Client: The target is the thioredoxin-like protein slr0233: MAVKKQFANFAEMLAGSPKPVLVDFYATWCGPCQMMAPILEQVGSHLRQQIQVVKIDTDKYPAIATQYQIQSLPTLVLFKQGQPVHRMEGVQQAAQLIQQLQVFV

The starting binder is a nanobody: QVQLQESGGGLVQAGGSLRLSCAASGFTSSILFNGWYRQAPGKEREFVAAINGGGDTYYADSVKGRFTISRDNAKNTVYLQMNSLKPEDTAVYYCAAWTILNNEFSEYWGQGTQVTVSS

The two are predicted to dock like this:
């Protein structure tokens, strides 16, 4: 079995979700990341029944950012059943996000 | 304000038992995981045990079969029953919680409680 619990807590949250989880990897110093907040509120509201939106501060959780190979901010990753199925780097517009995410929901 | 408060640590002889408690207060959303970690002098903090919201439990190999984690949802309290204690279990034990608060993955830690196991 050998799940590494202290590195696996985030992964278990993802695996246990009944809906796909859209994760916003961000940092507080990242200006473009702040632009994503209202966009993700809009996307989350429109897809509320279909996805869960979760953000994570990469400065607070550098090991998680490393595990998922986050090399630029913001990076959005859509997870289904704990597995990454789509990655989007940089600022995204709400309509573009919704269109891309609909393929997976 | 979010707080985790450990209790139940102390001095015990090898082969003995202790029960640690971790009382949680100030959480406005469901806790995804509770965990116990420990740190011996000069060593890195290491995982001991965890329990998720569905009651599934996880243990480090070094404590499996000797320690039991449990949760009392009515009291918002997580327990670590430690049996068959060994001197190598001597450490400061920290309680932790992970939750999603305002759509953000967040972790919280208690201040720690000392467990000392004498031979």
């Amino acid at each position: 079995m050998a799940v590494k619990k202290q590195f696996a807590n985030f992964a278990e949250m993802l695996a246990g979700s009944p809906k796909p989880v859209l994760v916003d990897f961000y940092a507080t110093w990242c200006g473009p990341c702040q632009m994503m907040a209202p966009i993700l509120e809009q996307v989350g509201s429109h897809l509320r029944q279909q996805i869960q939106v979760v953000k994570i501060d990469t400065d607070k959780y550098p090991a998680i950012a490393t595990q998922y190979q986050i090399q630029s901010l913001p990076t959005l990753v859509l997870f289904k059943q704990g597995q990454p199925v789509h990655r989007m780097e940089g600022v995204q517009q709400a309509a573009q996000l919704i269109q891309q995410l609909q393929v997976f929901v | 304000q979010v707080q985790l408060q450990e209790s139940g640590g102390g001095l015990v002889q090898a082969g003995g038992s202790l029960r640690l408690s971790c009382a949680a207060s100030g959480f406005t959303s469901s806790i995804l995981f509770n965990g116990w970690y420990r740190q011996a002098p000069g060593k890195e903090r290491e995982f001991v045990a965890a329990i998720n919201g569905g009651g599934d439990t996880y243990y480090a190999d070094s404590v499996k079969g000797r320690f039991t984690i449990s949760r009392d949802n009515a009291k918002n309290t997580v327990y670590l029953q430690m049996n068959s204690l060994k001197p190598e279990d001597t450490a400061v034990y920290y309680c932790a919680a992970w939750t999603i608060l305002n759509n953000e993955f967040s972790e919280y830690w208690g201040q720690g409680t000392q467990v000392t196991v004498s031979s």

How does it sit?

Consultant: Structures and effects on binding are all computed here, not measured. Numbering is sequential along each chain, not by an antibody scheme.

In CDR3, Asn103 and Phe105 pair backbone to backbone with target Lys55, while Ile100 and Glu104 rest against target strands. CDR1 covers target Asn9, Glu12 and Met13, and framework Phe47 meets target Lys5.

Client: What does F105P do to the binder?

Consultant: Phe105 nestles among target Phe10, Ile56 and Tyr61. The mutant scores far below the starting design and has no reliable pose. Proline lacks both the aromatic ring and the backbone NH, so packing and strand pairing probably both suffer.

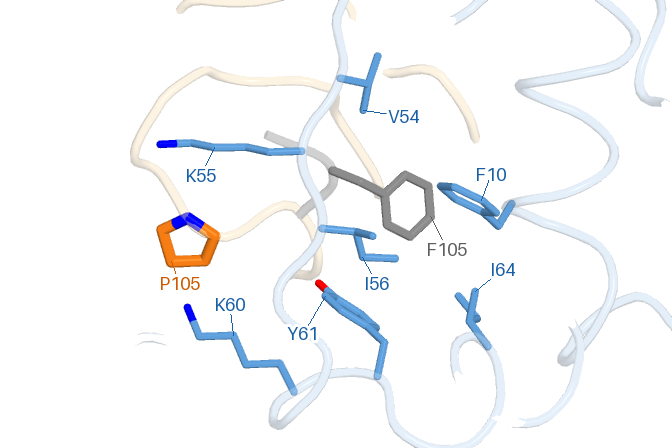
F105P laid onto the earlier pose, with the old side chain gray, the new one orange and target residues, including Phe10, Ile56 and Tyr61, blue. Only one of the repeated predictions is pictured each time, with dashes for its possible hydrogen bonds; the text follows the consensus of the predictions, so the two can differ.

Client: And L32E with N102W?

Consultant: Leu32 lies against target Met13, and Asn102 grazes target Lys55. The pair comes out behind in the prediction. It cannot be placed confidently, so contacts cannot tell us which substitution is responsible.

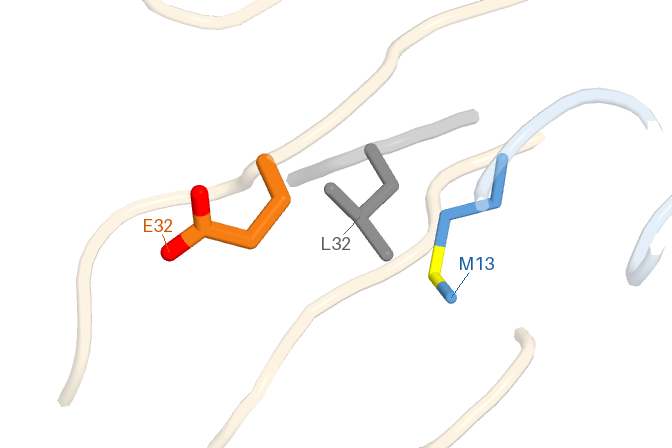
L32E beside target Met13.

Client: What about A50Q?

Consultant: Ala50, in CDR2, scarcely reaches target Lys5. The modelled interface improves greatly, and this mutant becomes the parent for further substitutions. Gln50 packs against that lysine and hydrogen-bonds to target Asn9, suggesting that a longer polar side chain spans a gap alanine leaves open.

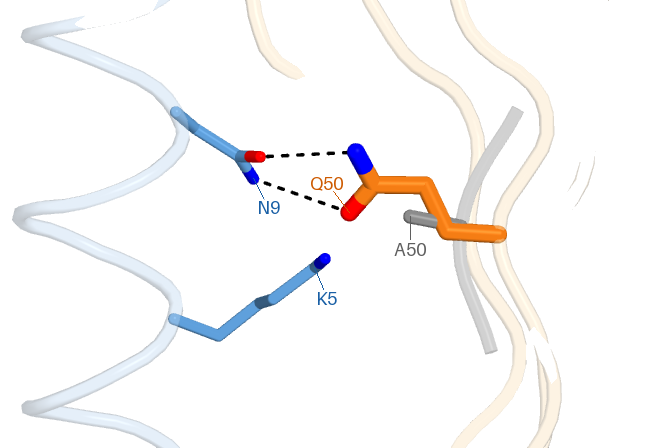
A50Q with target Lys5 and Asn9.

Client: F33M together with Y58K?

Consultant: Phe33 in CDR1 covers target Asn9, Glu12 and Met13, while Tyr58 in CDR2 has no steady partner. This mutant scores above the parent, and both substitutions are carried forward.

Met33 keeps target Glu12 and Met13, and Lys58 forms a salt bridge with that glutamate. The pose shifts: binder Leu32 and Phe47 lose their packing, while framework Tyr37 and Arg45 settle against target Phe7, with Tyr37 hydrogen-bonding to its backbone. The charge pairing plausibly helps, but neither substitution can be credited alone.

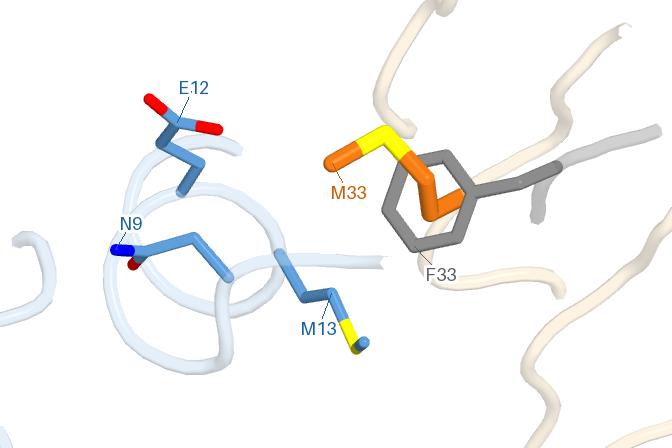
F33M with target Asn9, Glu12 and Met13.

Client: How does K58D fare?

Consultant: It replaces the lysine paired with target Glu12 and is predicted to be very damaging. Asp58 bridges to target Lys5 instead, in a shifted pose where binder Met33 loses its packing. Repulsion from the glutamate is a likely cause.

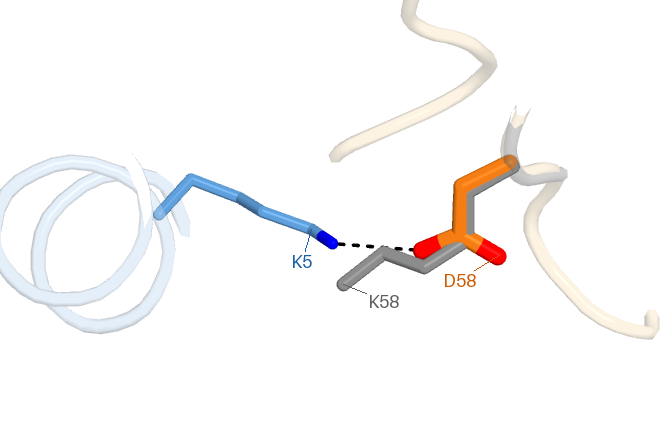
K58D near target Lys5, with the old binder laid onto the new pose.

Client: And Q50A?

Consultant: In the current parent, Gln50 hydrogen-bonds to target Glu12. Reverting it is predicted to destabilize the complex greatly. Ala50 only brushes target Ala8, and several contacts with target Phe7 disappear, so the glutamine seems to support the interface beyond its own bond.

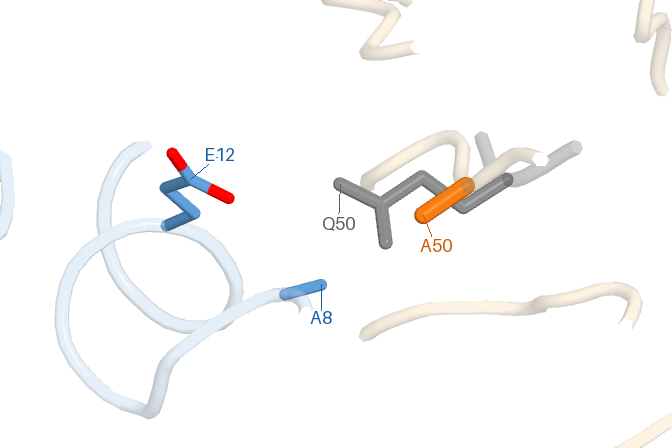
Q50A with target Ala8 and Glu12.

Client: What if Q50A comes with S106D?

Consultant: Gln50 bonds to target Glu12, and Ser106 in CDR3 skims target Tyr61. The mutant scores far below the parent. Asp106 gains a salt bridge to target Lys60 and a hydrogen bond to Tyr61, but contacts with target Phe7 are lost. The new bonds apparently cannot make up for the missing glutamine.

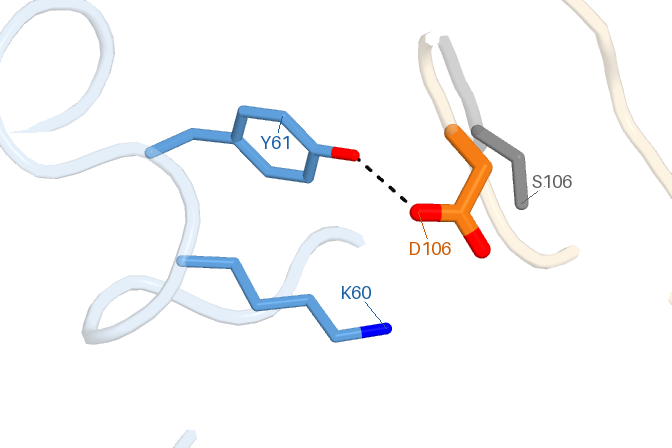
S106D with target Lys60 and Tyr61.

Client: What happens with D56G?

Consultant: Asp56 in CDR2 has no consistent target contact. The modelled interface deteriorates. Gly56 has no partner either, and binder Gly54 even gains a backbone hydrogen bond with target Gly16, so the contacts do not explain this result.

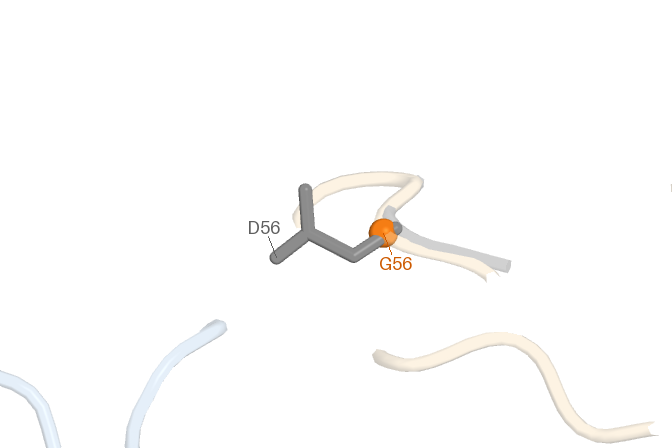
D56G, with no target residue close enough to draw.

Client: And Q50L?

Consultant: This exchanges the amide that bonds to target Glu12 for a hydrocarbon. It comes out far behind in the prediction. Leu50 hardly reaches target Asn9 and Glu12, and the framework loses contacts with target Phe7. The position seems to need hydrogen bonding as well as bulk.

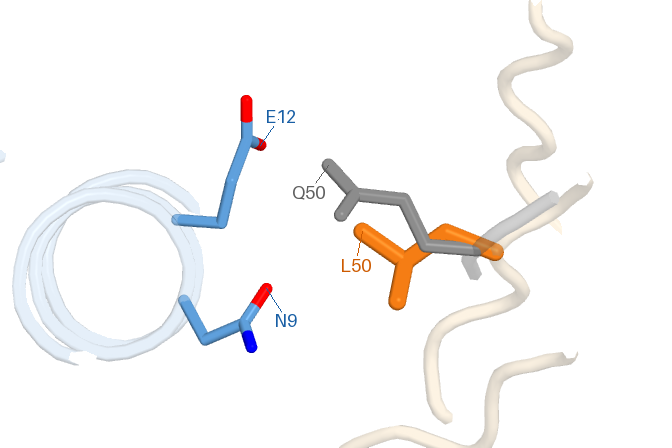
Q50L with target Asn9 and Glu12.

Client: How about L32F plus N103S?

Consultant: Leu32 now only grazes target Met13 and Leu14, and Asn103 pairs with the backbone of target Lys55. Together the substitutions are predicted to be strongly damaging. Phe32 packs against target Met13, while Ser103 keeps the pairing and adds a bond to the backbone of target Val53. However, the pose shifts and binder Tyr37 leaves target Phe7, which may outweigh those gains.

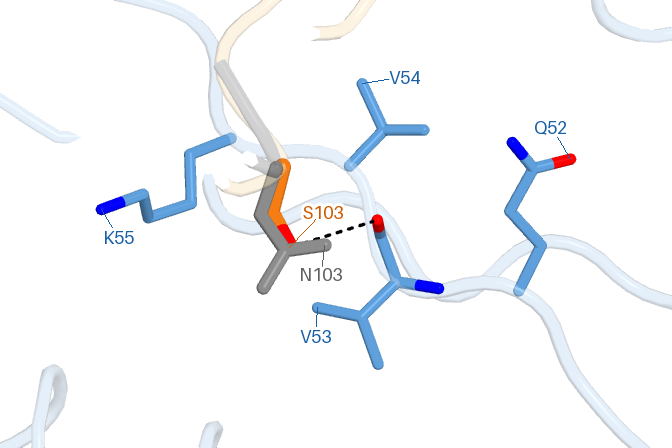
N103S beside the target strand from Gln52 to Lys55.

Client: N52D with F105V?

Consultant: Asn52 in CDR2 bonds to the backbone of target Glu12, and Phe105 sits among target Phe10, Met13, Ile56, Tyr61 and Ile64. The mutant scores far below the parent, with no dependable pose. Valine may underfill that hydrophobic patch and aspartate may repel the glutamate, but their effects cannot be separated.

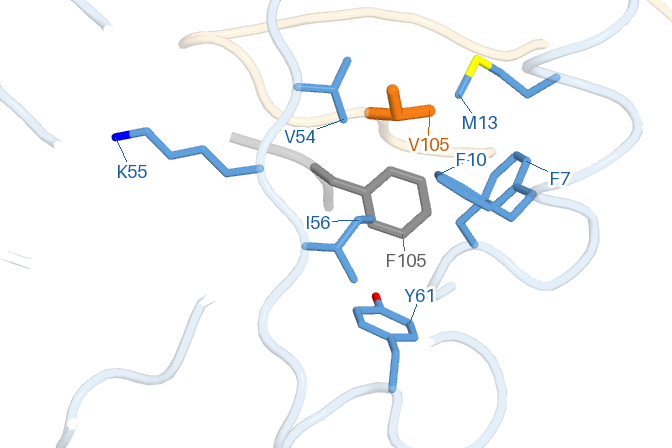
F105V with target residues including Phe10, Met13, Ile56 and Tyr61.

Client: What does W98V do?

Consultant: Trp98 in CDR3 leans on target Ala8 and Met13. The modelled interface deteriorates sharply. Val98 touches target Asn9 instead, and contacts with target Phe7 and Gln52 are lost elsewhere. Valine is probably too small to brace the interface as the indole does.

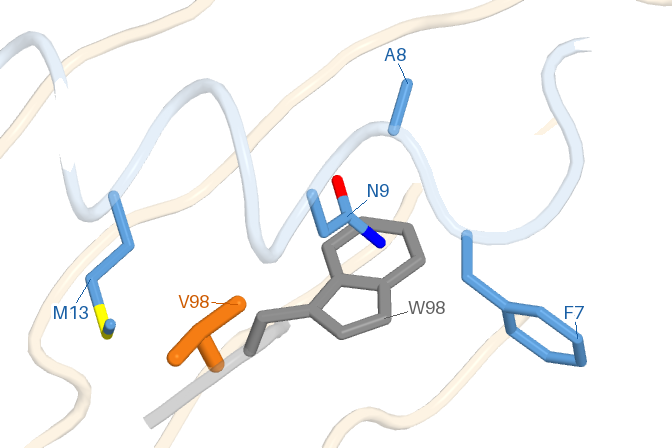
W98V with target Phe7, Ala8, Asn9 and Met13.

Client: And K58H with S106N?

Consultant: Lys58 makes the salt bridge to target Glu12, while Ser106 lightly touches target Tyr61. The pair is predicted to destabilize the complex severely. Asn106 hydrogen-bonds to that tyrosine, but His58 finds no steady partner and the pose moves. Losing the positive charge would fit the K58D result, though this mutant does not isolate it.

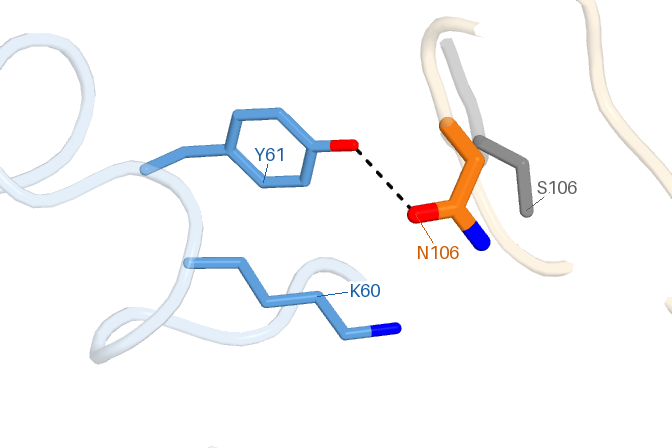
S106N with target Lys60 and Tyr61.

Client: What about E107A?

Consultant: Glu107 in CDR3 lies against target Tyr61 and bonds to it through the backbone. The mutant comes out far behind in the prediction. Ala107 keeps the bond but loses the packing, and the pose shifts, suggesting that the side chain helps position the loop.

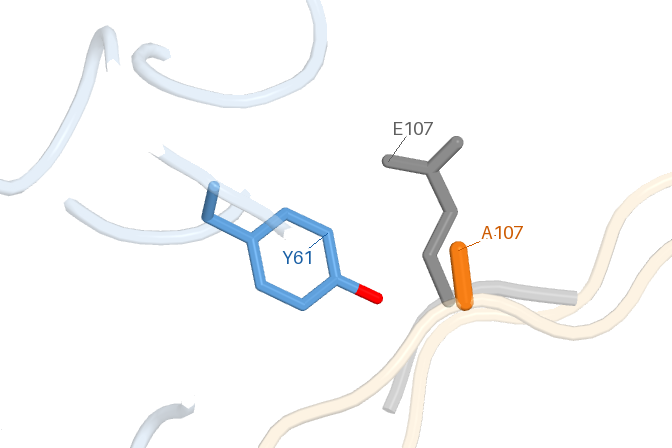
E107A beside target Tyr61.

Client: M33N combined with S106N?

Consultant: Met33 rests on target Glu12 and Met13, and Ser106 just reaches target Tyr61. This combination scores far below the parent. Asn33 hydrogen-bonds to target Asn9 and Glu12, and Asn106 to target Tyr61, but binder Tyr37 and Arg45 leave target Phe7. The added polar bonds may favor a poorer pose, with neither substitution singled out.

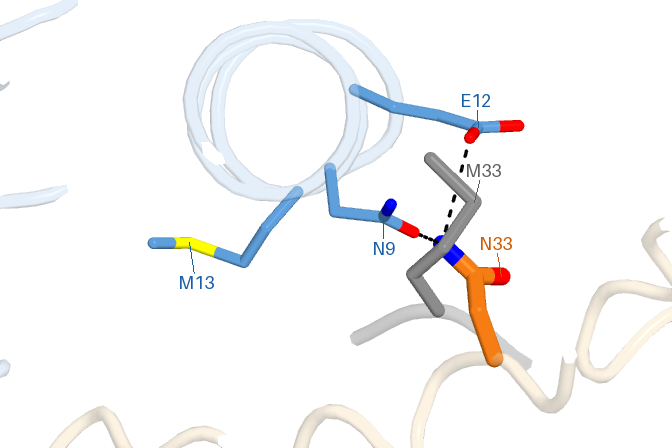
M33N with target Asn9, Glu12 and Met13.

Client: And L32F alone?

Consultant: Leu32 has only glancing contact with target Met13 and Leu14. The substitution is predicted to be damaging, though less so than when paired with N103S. Phe32 packs against target Asn9 and Met13, while binder Met33 loses target Met13 and binder Tyr37 loses target Phe7. The ring may push the nanobody out of position.

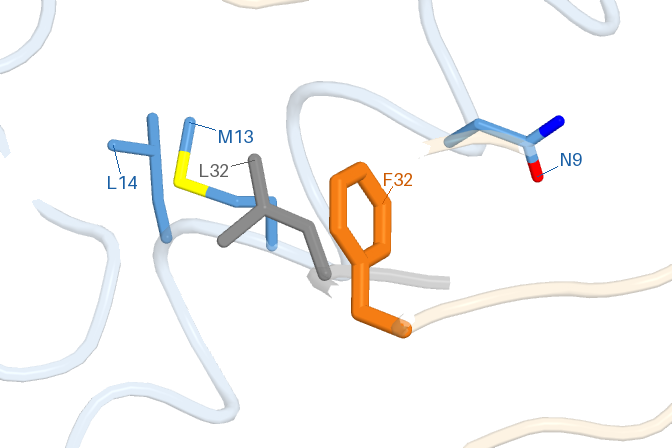
L32F with target Asn9, Met13 and Leu14.

Client: How does L32R compare?

Consultant: It replaces the same leucine at the edge of target Met13 and Leu14, and scores below the parent. Arg32 packs against that methionine, but the pose again shifts at the expense of target Phe7. Larger side chains here seem hard to reconcile with the parent's orientation.

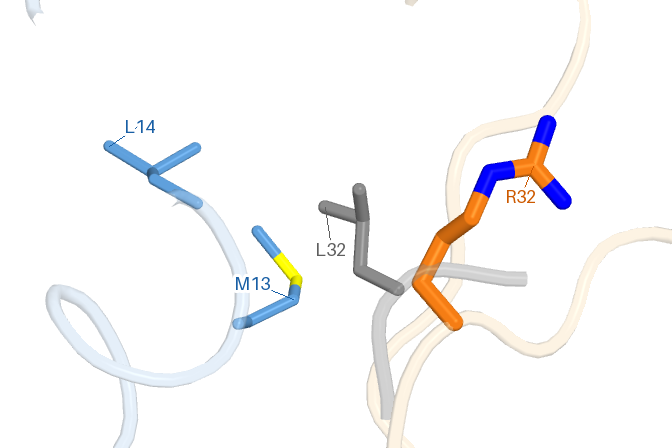
L32R with target Met13 and Leu14.

Client: And E107W?

Consultant: Glu107 packs against target Tyr61 and bonds to it. With tryptophan, the modelled interface deteriorates greatly. Trp107 keeps both contacts and reaches target Gln6, but the pose changes and binder Met33 loses target Glu12 and Met13. Taken with E107A, this suggests that packing alone is insufficient, and that glutamate's size or charge matters.

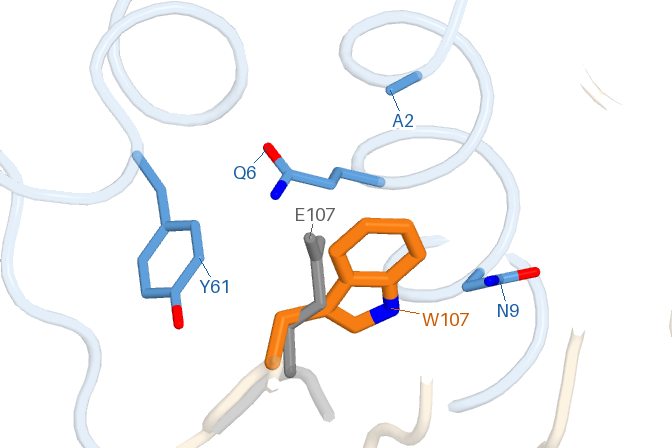
E107W with target Ala2, Gln6, Asn9 and Tyr61.

Client: Which design is best overall?

Consultant: The one carrying A50Q, F33M and Y58K scores far above the start and has a confidently predicted interface: QVQLQESGGGLVQAGGSLRLSCAASGFTSSILMNGWYRQAPGKEREFVAQINGGGDTKYADSVKGRFTISRDNAKNTVYLQMNSLKPEDTAVYYCAAWTILNNEFSEYWGQGTQVTVSS

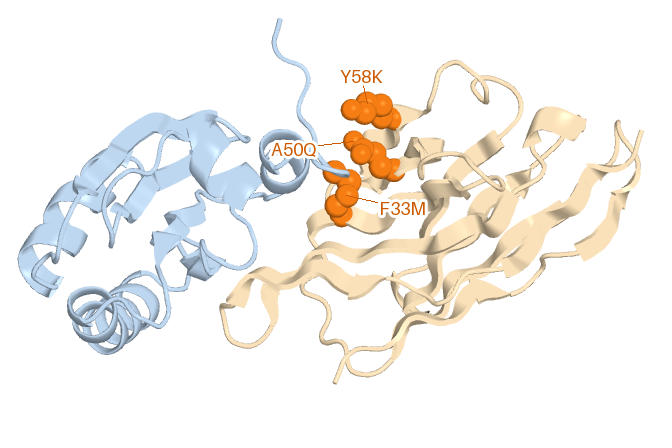
The whole final complex, with the target pale blue, the binder pale orange and side chains that differ from the start as orange spheres.

Client: So what does this target want from a binder?

Consultant: The predictions favor a CDR3 that pairs its backbone with target Lys55, with aromatic Phe105 in the hydrophobic patch around target Phe10 and Ile56, bulky Trp98 over target Ala8 and Met13, and Glu107 against target Tyr61.

They also favor surrounding target Glu12 with hydrogen-bond donors at binder Gln50 and Asn52, a positive charge at Lys58 and packing from Met33. Framework Tyr37, Arg45 and Trp109 complete the interface on target Phe7.

They argue against shrinking binder positions 98, 105 or 107, putting tryptophan at 107, enlarging Leu32, or placing a nonpolar residue at 50, glycine at 56 or an acid at 58. Many lower-scoring mutants gain a local contact while loosening the hold on target Phe7, so judge each new contact by what happens to the whole modelled interface.